# Mutating a nanobody against TsaE

The target is the tRNA threonylcarbamoyladenosine biosynthesis protein TsaE, from Gammaproteobacteria.

Target sequence: MKKYLPSTEATEQFGAALWTLLPEKGVIFLQGDLGMGKTTLVRGFLRASGFKGAVKSPTFTLVEEYTLGERKIFHFDLYRLNDPEELEWIGIRDYFEQNCLCFIEWAERGTGFLPQPELIISLTAEGLGRNIRFNTVSHD

Starting nanobody, numbered sequentially rather than by an antibody scheme: QVQLVESGGGLVQAGGSLRLSCAASGFSDDLAILAWYRQAPGKEREWVAAILSSLSLTKYADSVKGRFTISRDNAKNTVYLQMNSLKPEDTAVYYCYVYETDNYWGQGTQVTVSA

Predicted complex (target, then binder):
């Protein structure tokens, strides 16, 4: 299933609307090429949740942390990951054990070291806009 | 053009039930996010429940869990809020909300719960 988002503003607004529906804890994979709006979607989500600080792409930092009361949101970008085993050295499993929602960009770079996601969100170009697509992951 | 028309509000005694309806027109997007919000006098508008039916996603505010149920009839493009075990603190104007490509709000329907 897919939806057309005609602008960056539409992508951000859709992220804000998802705030009411995404789980409080779990892992969400964000797929799409560089510049497809993955961080824009997360920014919309964070703004709707009440976060007021800067929302930055984690491409160079690997992870950005956002605290919302007793809840945490982590935003990972694995684009620059050289070896999936590096995830063990940074203690990534400790992040997944917390009461948190994790967004992971470029999750394929971490194959073998990531949990099964609750949801996979994909962004692709179409004309001047983006198509967003959702894939649910089967679970018992 | 997206249009939202709420109905079903009214006066009810505590412990009673009401069903709100929101007839949505002007879109057919299966990934539309639909929600109910409410605003009590002197308070800010607060989220109550949301649905994205194509992904079987529903979520409720803690204050209404177990008492309220959101649902959507895709054939009629209508979203419902079944409100049971109503309390005086549920008194508010209830607004239908849809995100399709932009944000759209209904004009609201008054729900009043008497002690």
């Amino acid at each position: 299933m897919k939806k057309y988002l005609p602008s960056t503003e539409a992508t951000e607004q859709f992220g804000a609307a998802l705030w009411t529906l995404l789980p409080e804890k779990g892992v969400i994979f964000l797929q799409g090429d560089l510049g497809m709006g993955k961080t824009t979607l997360v920014r919309g989500f964070l703004r709707a949740s009440g976060f007021k600080g800067a929302v930055k792409s984690p491409t160079f930092t690997l992870v950005e942390e956002y605290t919302l009361g007793e809840r945490k949101i982590f935003h990972f970008d694995l684009y620059r990951l050289n070896d999936p085993e590096e995830l063990e050295w940074i203690g990534i499993r400790d992040y997944f054990e917390q009461n948190c929602l994790c967004f992971i960009e470029w999750a394929e770079r971490g194959t073998g070291f990531l949990p099964q996601p609750e949801l996979i969100i994909s962004l692709t170009a179409e004309g001047l806009g983006r198509n967003i697509r959702f894939n649910t992951v089967s679970h018992d | 053009q997206v249009q939202l028309v709420e109905s079903g509000g009214g006066l009810v005694q505590a412990g009673g039930s009401l069903r709100l309806s929101c007839a949505a027109s002007g879109f057919s997007d299966d990934l539309a996010i639909l929600a109910w919000y409410r605003q009590a006098p002197g308070k800010e508008r607060e989220w109550v429940a949301a649905i994205l039916s194509s992904l079987s996603l529903t979520k409720y505010a803690d204050s209404v869990k177990g008492r309220f149920t959101i649902s959507r009839d895709n054939a009629k493009n209508t979203v419902y809020l079944q409100m049971n075990s109503l309390k005086p603190e549920d008194t508010a104007v209830y607004y239908c909300y849809v995100y399709e490509t932009d944000n759209y709000w209904g004009q609201g329907t008054q729900v009043t719960v008497s002690a």

All structures and binding effects here are model predictions, and experiments might show something different.

1. Bearing Ala50Val, Ile51Phe and Leu57Val in CDR2 and Asp102Gln in CDR3, the binder is predicted to bind much less strongly. In the parent, our starting design, Ala50 rests on the target's helical Thr20 and Leu21. Binder residues 51 and 57 only graze Leu21, and residue 102 grazes the target's Gln13. The mutant has no reliable pose, so we cannot single out a cause, and we keep the parent.

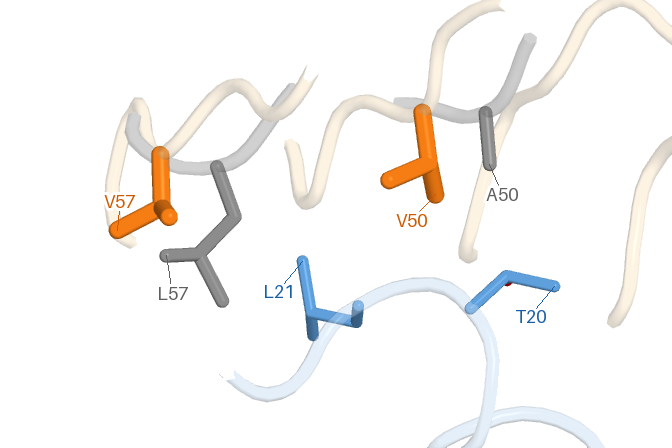
Ala50Val and Leu57Val near target Thr20 and Leu21, with old side chains in gray, new ones in orange and target residues in blue. In every panel, a dashed line is a polar contact in that particular model; the description keeps to bonds found in a majority of the models.

2. In the presence of Leu31Val in CDR1, Leu52Tyr and Ser54Val in CDR2, and Thr101Phe in CDR3, predicted binding is greatly diminished. The parent's Leu31 lies across target Met1, Lys2, Lys3 and Phe134, while its residues 52, 54 and 101 meet target Leu21, Met1 and Pro6, respectively. Valine shortens the reach at 31, and the new rings demand room. Either could matter, but the mutant cannot be placed with confidence, and the parent stays.

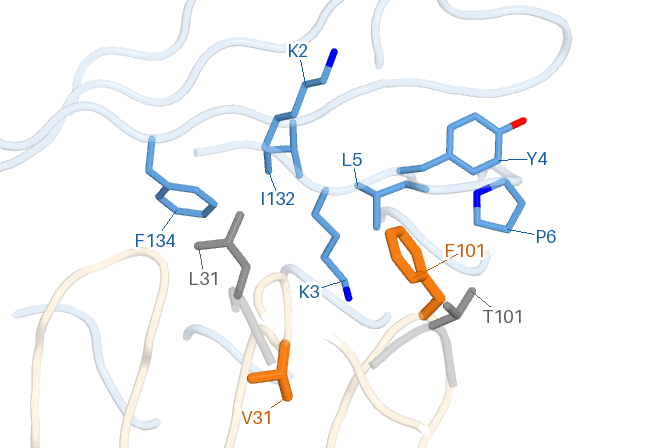
Thr101Phe and Leu31Val, laid onto the parent's pose, with target Lys2, Lys3, Pro6 and Phe134.

3. In the mutant with Ile33Trp in CDR1, Ala50Ile in CDR2 and Tyr97Met in CDR3, predicted recognition of the target is far poorer. The parent's Ile33 sits on a hydrophobic patch of the target helix, formed by Phe14, Ala17, Leu18 and Leu21. Its Ala50 shares Leu21, and its Tyr97 brushes Ala17. Enlarging both 33 and 50 plausibly crowds this surface, though no dependable pose remains to check. We drop all three.

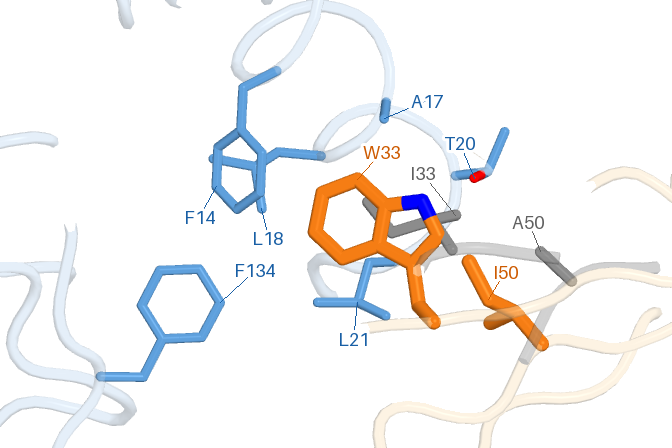
Ile33Trp and Ala50Ile with target Phe14, Ala17, Leu18, Thr20 and Leu21.

4. Bearing Ile33His alone, the binder is expected to bind much more weakly. A flat, polar ring replaces the branched hydrocarbon that covers target Phe14, Ala17, Leu18 and Leu21, and the model no longer settles on a pose. Histidine probably suits neither the shape of that patch nor its lack of polar side chains. Ile33 stays.

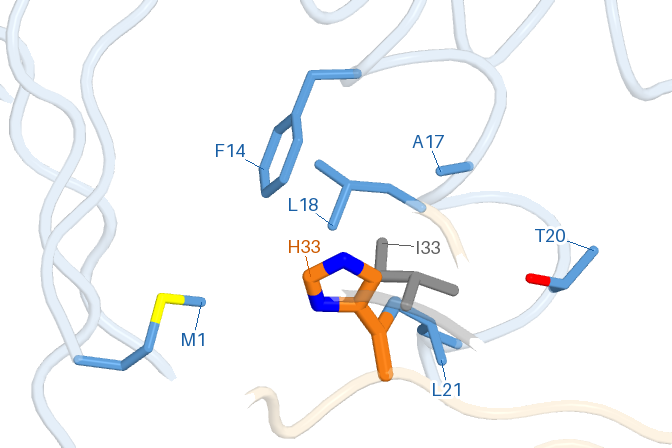
Ile33His with target Phe14, Ala17, Leu18 and Leu21.

5. With Ile51Leu in CDR2, computed binding is sharply diminished. The parent's Ile51 hardly reaches target Leu21, yet moving one methyl group leaves no trustworthy pose. The contacts do not explain this. Perhaps the residue helps shape CDR2 from within the nanobody. We retain isoleucine.

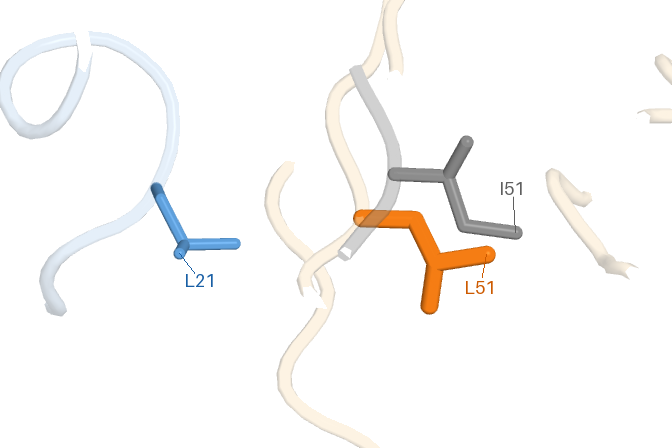
Ile51Leu beside target Leu21.

6. In the Ala50Val mutant, modelled recognition is far poorer. Where the binder's alanine fits against target Thr20 and Leu21, valine adds two methyl groups, and the pose becomes uncertain. The likely reading is that there is little spare room, which also fits the isoleucine in mutant 3. This mutation alone could account for mutant 1, although that does not clear its companions. Ala50 stays.

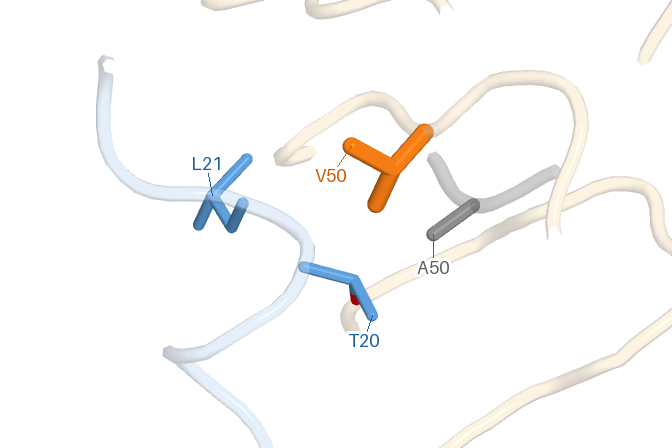
Ala50Val against target Thr20 and Leu21.

7. Bearing Asp30Glu in CDR1 with Leu52Met and Thr58Ser in CDR2, the binder is predicted to bind much more strongly. Its Asp30 has no steady partner, whereas the longer glutamate reaches target Met1. The flexible Met52 keeps leucine's contact with target Leu21 and extends to Phe14. Ser58, like threonine, only skims Leu21. Elsewhere, binder Lys59 gains a hydrogen bond to the backbone of target Trp19. Extra reach at 30 and 52 may be what helps, but we cannot divide the credit. This mutant becomes the parent.

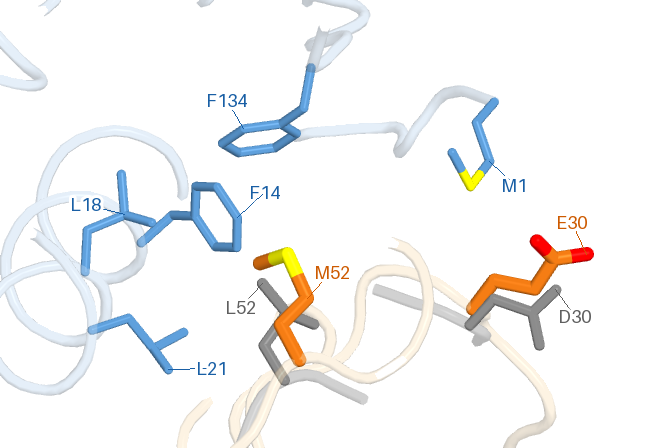
Leu52Met and Asp30Glu with target Met1, Phe14, Leu18, Leu21 and Phe134.

8. In the presence of Tyr99Asn in CDR3, predicted binding is enhanced. The tyrosine spans target Lys3, Leu5, Gln13, Phe14 and Ala17 and hydrogen-bonds to the backbone of Ala10. Asparagine keeps only Phe14 and Ala17, so the contacts alone do not account for the gain. Tyrosine may pay for its hydrogen bond with an awkward fit. We carry Asn99 forward.

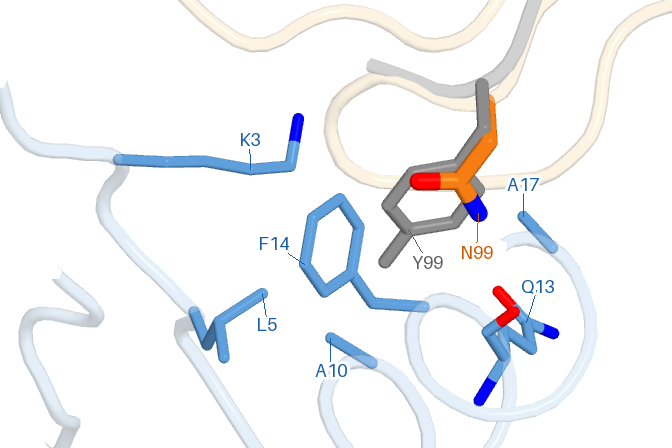
Tyr99Asn with target Lys3, Leu5, Ala10, Gln13, Phe14 and Ala17.

9. In the Asn103Arg mutant, also in CDR3, computed recognition is far poorer. The binder's asparagine lies against target Gln13, but arginine makes only glancing contact, and the neighbouring Asp102 loses its hydrogen bond to that glutamine. A long, charged side chain seems to unsettle a spot that a compact amide suits. The parent stands.

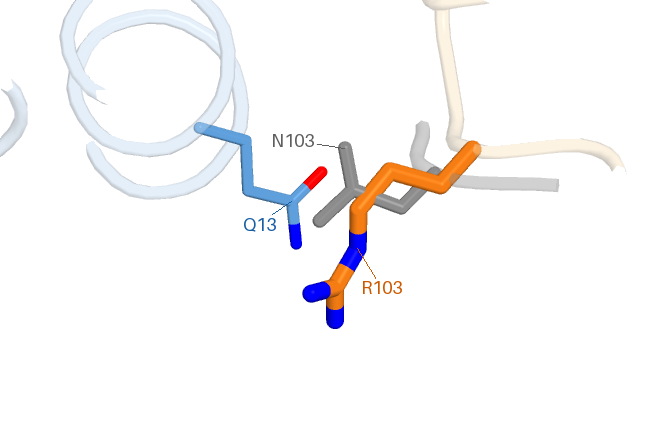
Asn103Arg beside target Gln13.

10. Bearing Ile33Leu, the binder is expected to bind less strongly. Leucine still covers target Ala17, Leu18 and Leu21 but gives up Phe14. Binder Ala50 also comes away from Leu21, while Leu57 gains contact with it. Since leucine matches isoleucine in size and is just as nonpolar, the position of the branch appears to matter. We keep Ile33.

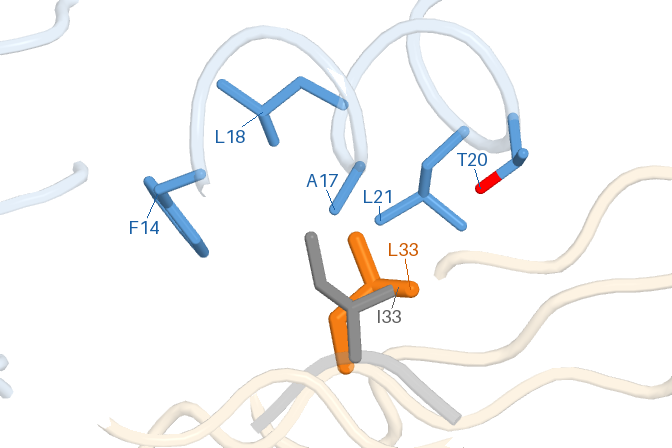
Ile33Leu with target Phe14, Ala17, Leu18 and Leu21.

11. With Asn99Phe, Glu100Asp, Thr101Asp and Asp102Thr together in CDR3, modelled binding is enhanced. Phe99 recovers target Lys3, Leu5 and Gln13 while holding Phe14 and Ala17, giving tyrosine's coverage without its hydroxyl. Asp100 keeps the backbone hydrogen bond to target Lys3 and adds a salt bridge with it. Asp101 still rests on target Pro6, and Thr102 preserves the hydrogen bond to Gln13. In CDR1, Glu30 gains a backbone hydrogen bond to Lys3. The ring and the salt bridge are plausible contributors, though neither is isolated here. All four mutations enter the new parent.

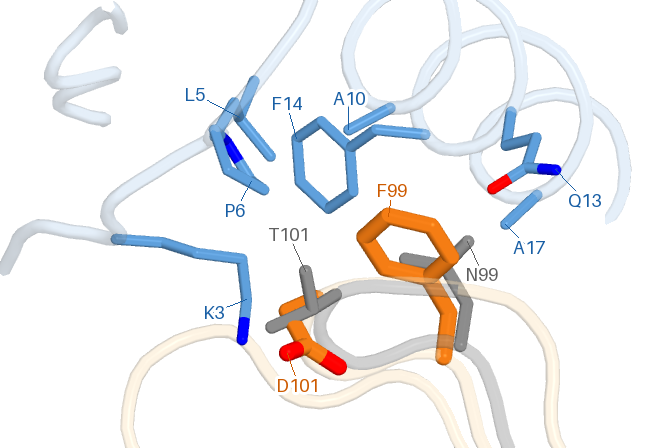
Asn99Phe and Thr101Asp with target Lys3, Leu5, Pro6, Gln13, Phe14 and Ala17.

12. In the mutant combining Ile33Met in CDR1, Ser58Ala in CDR2 and Tyr97Arg in CDR3, predicted recognition is far poorer. Methionine removes the branch that the parent sets on the target's hydrophobic patch. Arginine brings a charge to where Tyr97 now leans on target Ala17, and alanine replaces a serine that scarcely meets Leu21. The earlier results make position 33 a suspect, but with no credible pose that remains an inference. The parent is unchanged.

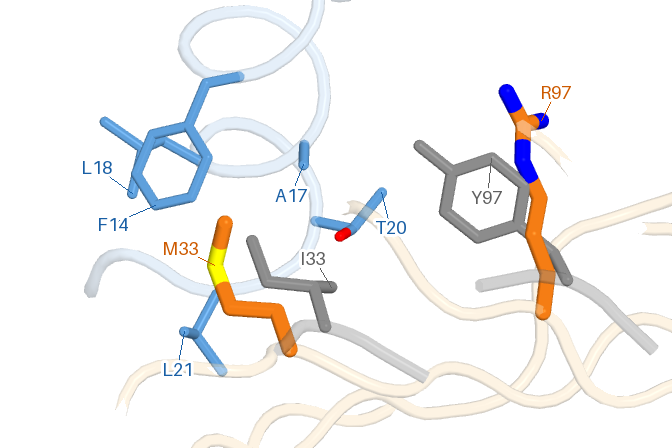
Ile33Met and Tyr97Arg with target Phe14, Ala17, Leu18 and Leu21.

13. Bearing Phe99His, the binder is predicted to bind less strongly. The smaller, polar ring keeps target Gln13, Phe14 and Ala17 but loses Lys3 and Leu5. Binder Tyr97 leaves Ala17, Asp101 leaves Pro6, and Glu30 loses its backbone hydrogen bond to Lys3, although Asp29 forms a salt bridge with that lysine. In this version of CDR3, phenylalanine seems better at bridging the target's strand and helix. It stays.

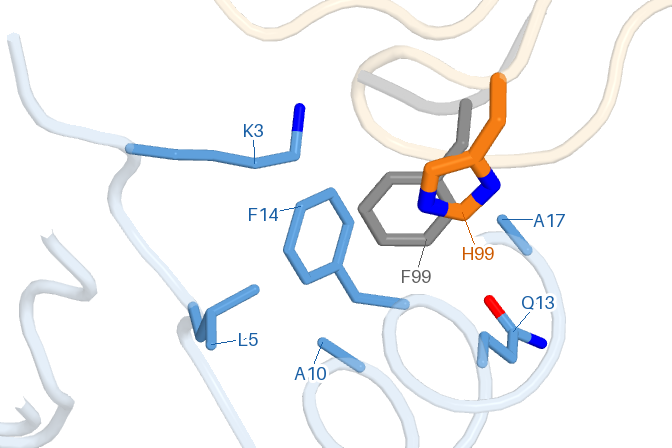
Phe99His with target Lys3, Leu5, Gln13, Phe14 and Ala17.

14. In the presence of Leu55Tyr and Lys59Phe in CDR2 and Asn103Tyr in CDR3, computed binding is greatly diminished. Tyr55 keeps leucine's contacts with target Met1 and Phe134 and adds a hydrogen bond to the Met1 backbone. Phe59 shifts from target Thr20 and Leu21 to Leu21, Leu22 and Pro23, and its ring cannot replace lysine's hydrogen bonds to the backbone of Trp19 and Leu22. Tyr103 loses hold of target Gln13. Elsewhere, binder Asp29 pairs with Lys3 and Met52 reaches Phe134, but Trp47 leaves Trp19 and Glu30 loses its bond to Lys3. The lost polar anchors may outweigh the gains, and we adopt none of these mutations.

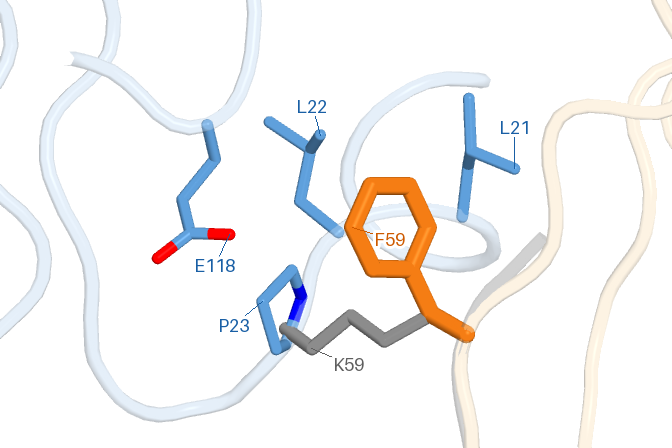
Lys59Phe, with the parent laid onto the new pose, near target Leu21, Leu22, Pro23 and Glu118.

15. In the mutant with Glu30Asp in CDR1 and Phe99Tyr, Asp100Glu and Asn103Glu in CDR3, modelled recognition is far poorer. The shorter Asp30 barely reaches target Met1 and loses the hydrogen bonds to Lys2 and Lys3. Tyr99 bonds to the backbone of target Ala10 again but lets go of Lys3 and Leu5. Glu100 keeps its backbone bond to Lys3 without the salt bridge, which binder Asp29 makes instead. Glu103 only brushes target Gln13, and binder residues 97 and 101 lose their packing. Conserving a charge or a ring apparently does not conserve the fit, though the blame cannot be apportioned. We keep the parent.

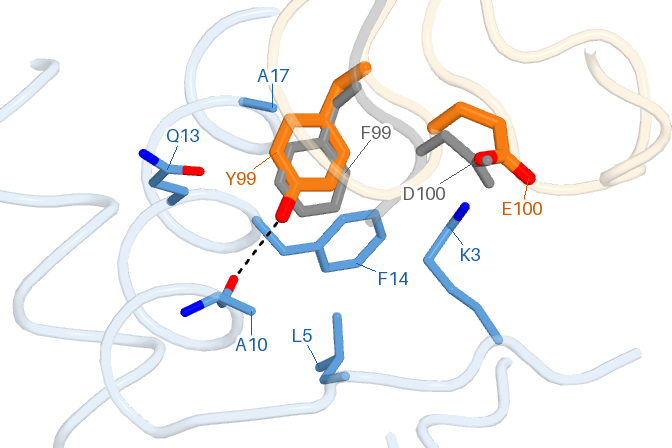
Phe99Tyr and Asp100Glu with target Lys3, Leu5, Ala10, Gln13, Phe14 and Ala17.

16. Bearing Ile51Ser, Ser54Gly and Leu55Glu in CDR2, the binder is expected to bind less strongly. Residues 51 and 54 remain at the fringe, near target Leu21 and Met1, respectively. Leu55 nestles against target Met1 and Phe134, whereas glutamate only grazes them and Thr136, perhaps because a carboxylate suits that nonpolar surface poorly. Binder Met52 reaches Phe134, but Lys59 loses its bond to Trp19, Phe99 leaves Lys3 and Asp101 leaves Pro6. These mutations are not carried forward.

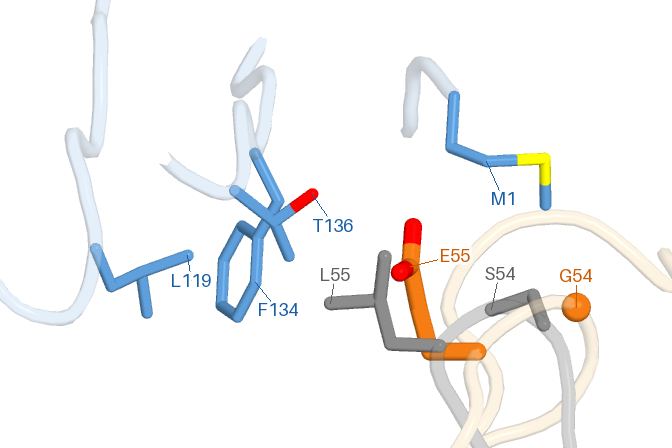
Leu55Glu and Ser54Gly with target Met1, Leu119, Phe134 and Thr136.

The best design overall is mutant 11. It differs from the start by Asp30Glu, Leu52Met, Thr58Ser, Tyr99Phe, Glu100Asp, Thr101Asp and Asp102Thr. It is predicted to bind far better than the starting nanobody, and its interface is modelled with confidence.

Final sequence: QVQLVESGGGLVQAGGSLRLSCAASGFSDELAILAWYRQAPGKEREWVAAIMSSLSLSKYADSVKGRFTISRDNAKNTVYLQMNSLKPEDTAVYYCYVFDDTNYWGQGTQVTVSA

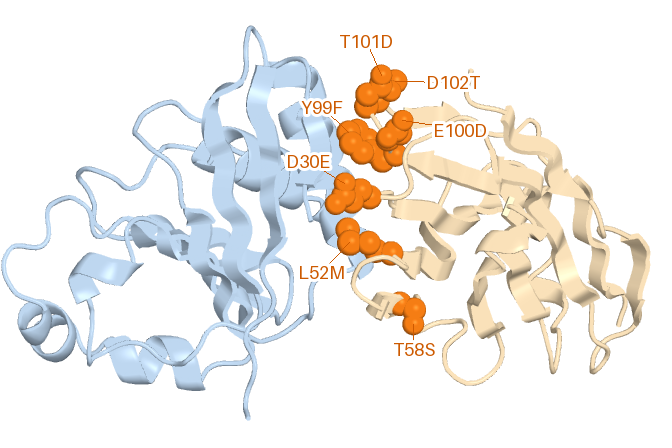
The whole final complex, with the target in pale blue, the binder in pale orange and the side chains that differ from the start as orange spheres.

So what does TsaE want from a binder? Along the target helix from Phe14 to Leu21, the predictions favor closely fitted nonpolar side chains: the branched Ile33, the small Ala50 and, with less direct support, Met52. They also favor keeping binder Lys59, which bonds to the target backbone at Trp19 and Leu22. Near the target's N terminus, the preferred arrangement has binder Leu31 and Leu55 on Met1 and Phe134, Glu30 reaching the backbone, and the short acid Asp100 pairing with Lys3. Between these regions, binder Phe99 links strand to helix, while the compact, polar Thr102 and Asn103 meet target Gln13.

The predictions argue against added bulk at binder position 50, any of the tested replacements at 33, tyrosine or histidine in place of Phe99, and long or bulky residues at 103. They also suggest leaving Ile51 alone, despite its marginal contact. Several preferences rest on grouped mutations and are therefore tentative, but on the whole the models reward exact shape and reach more than any single added hydrogen bond or salt bridge.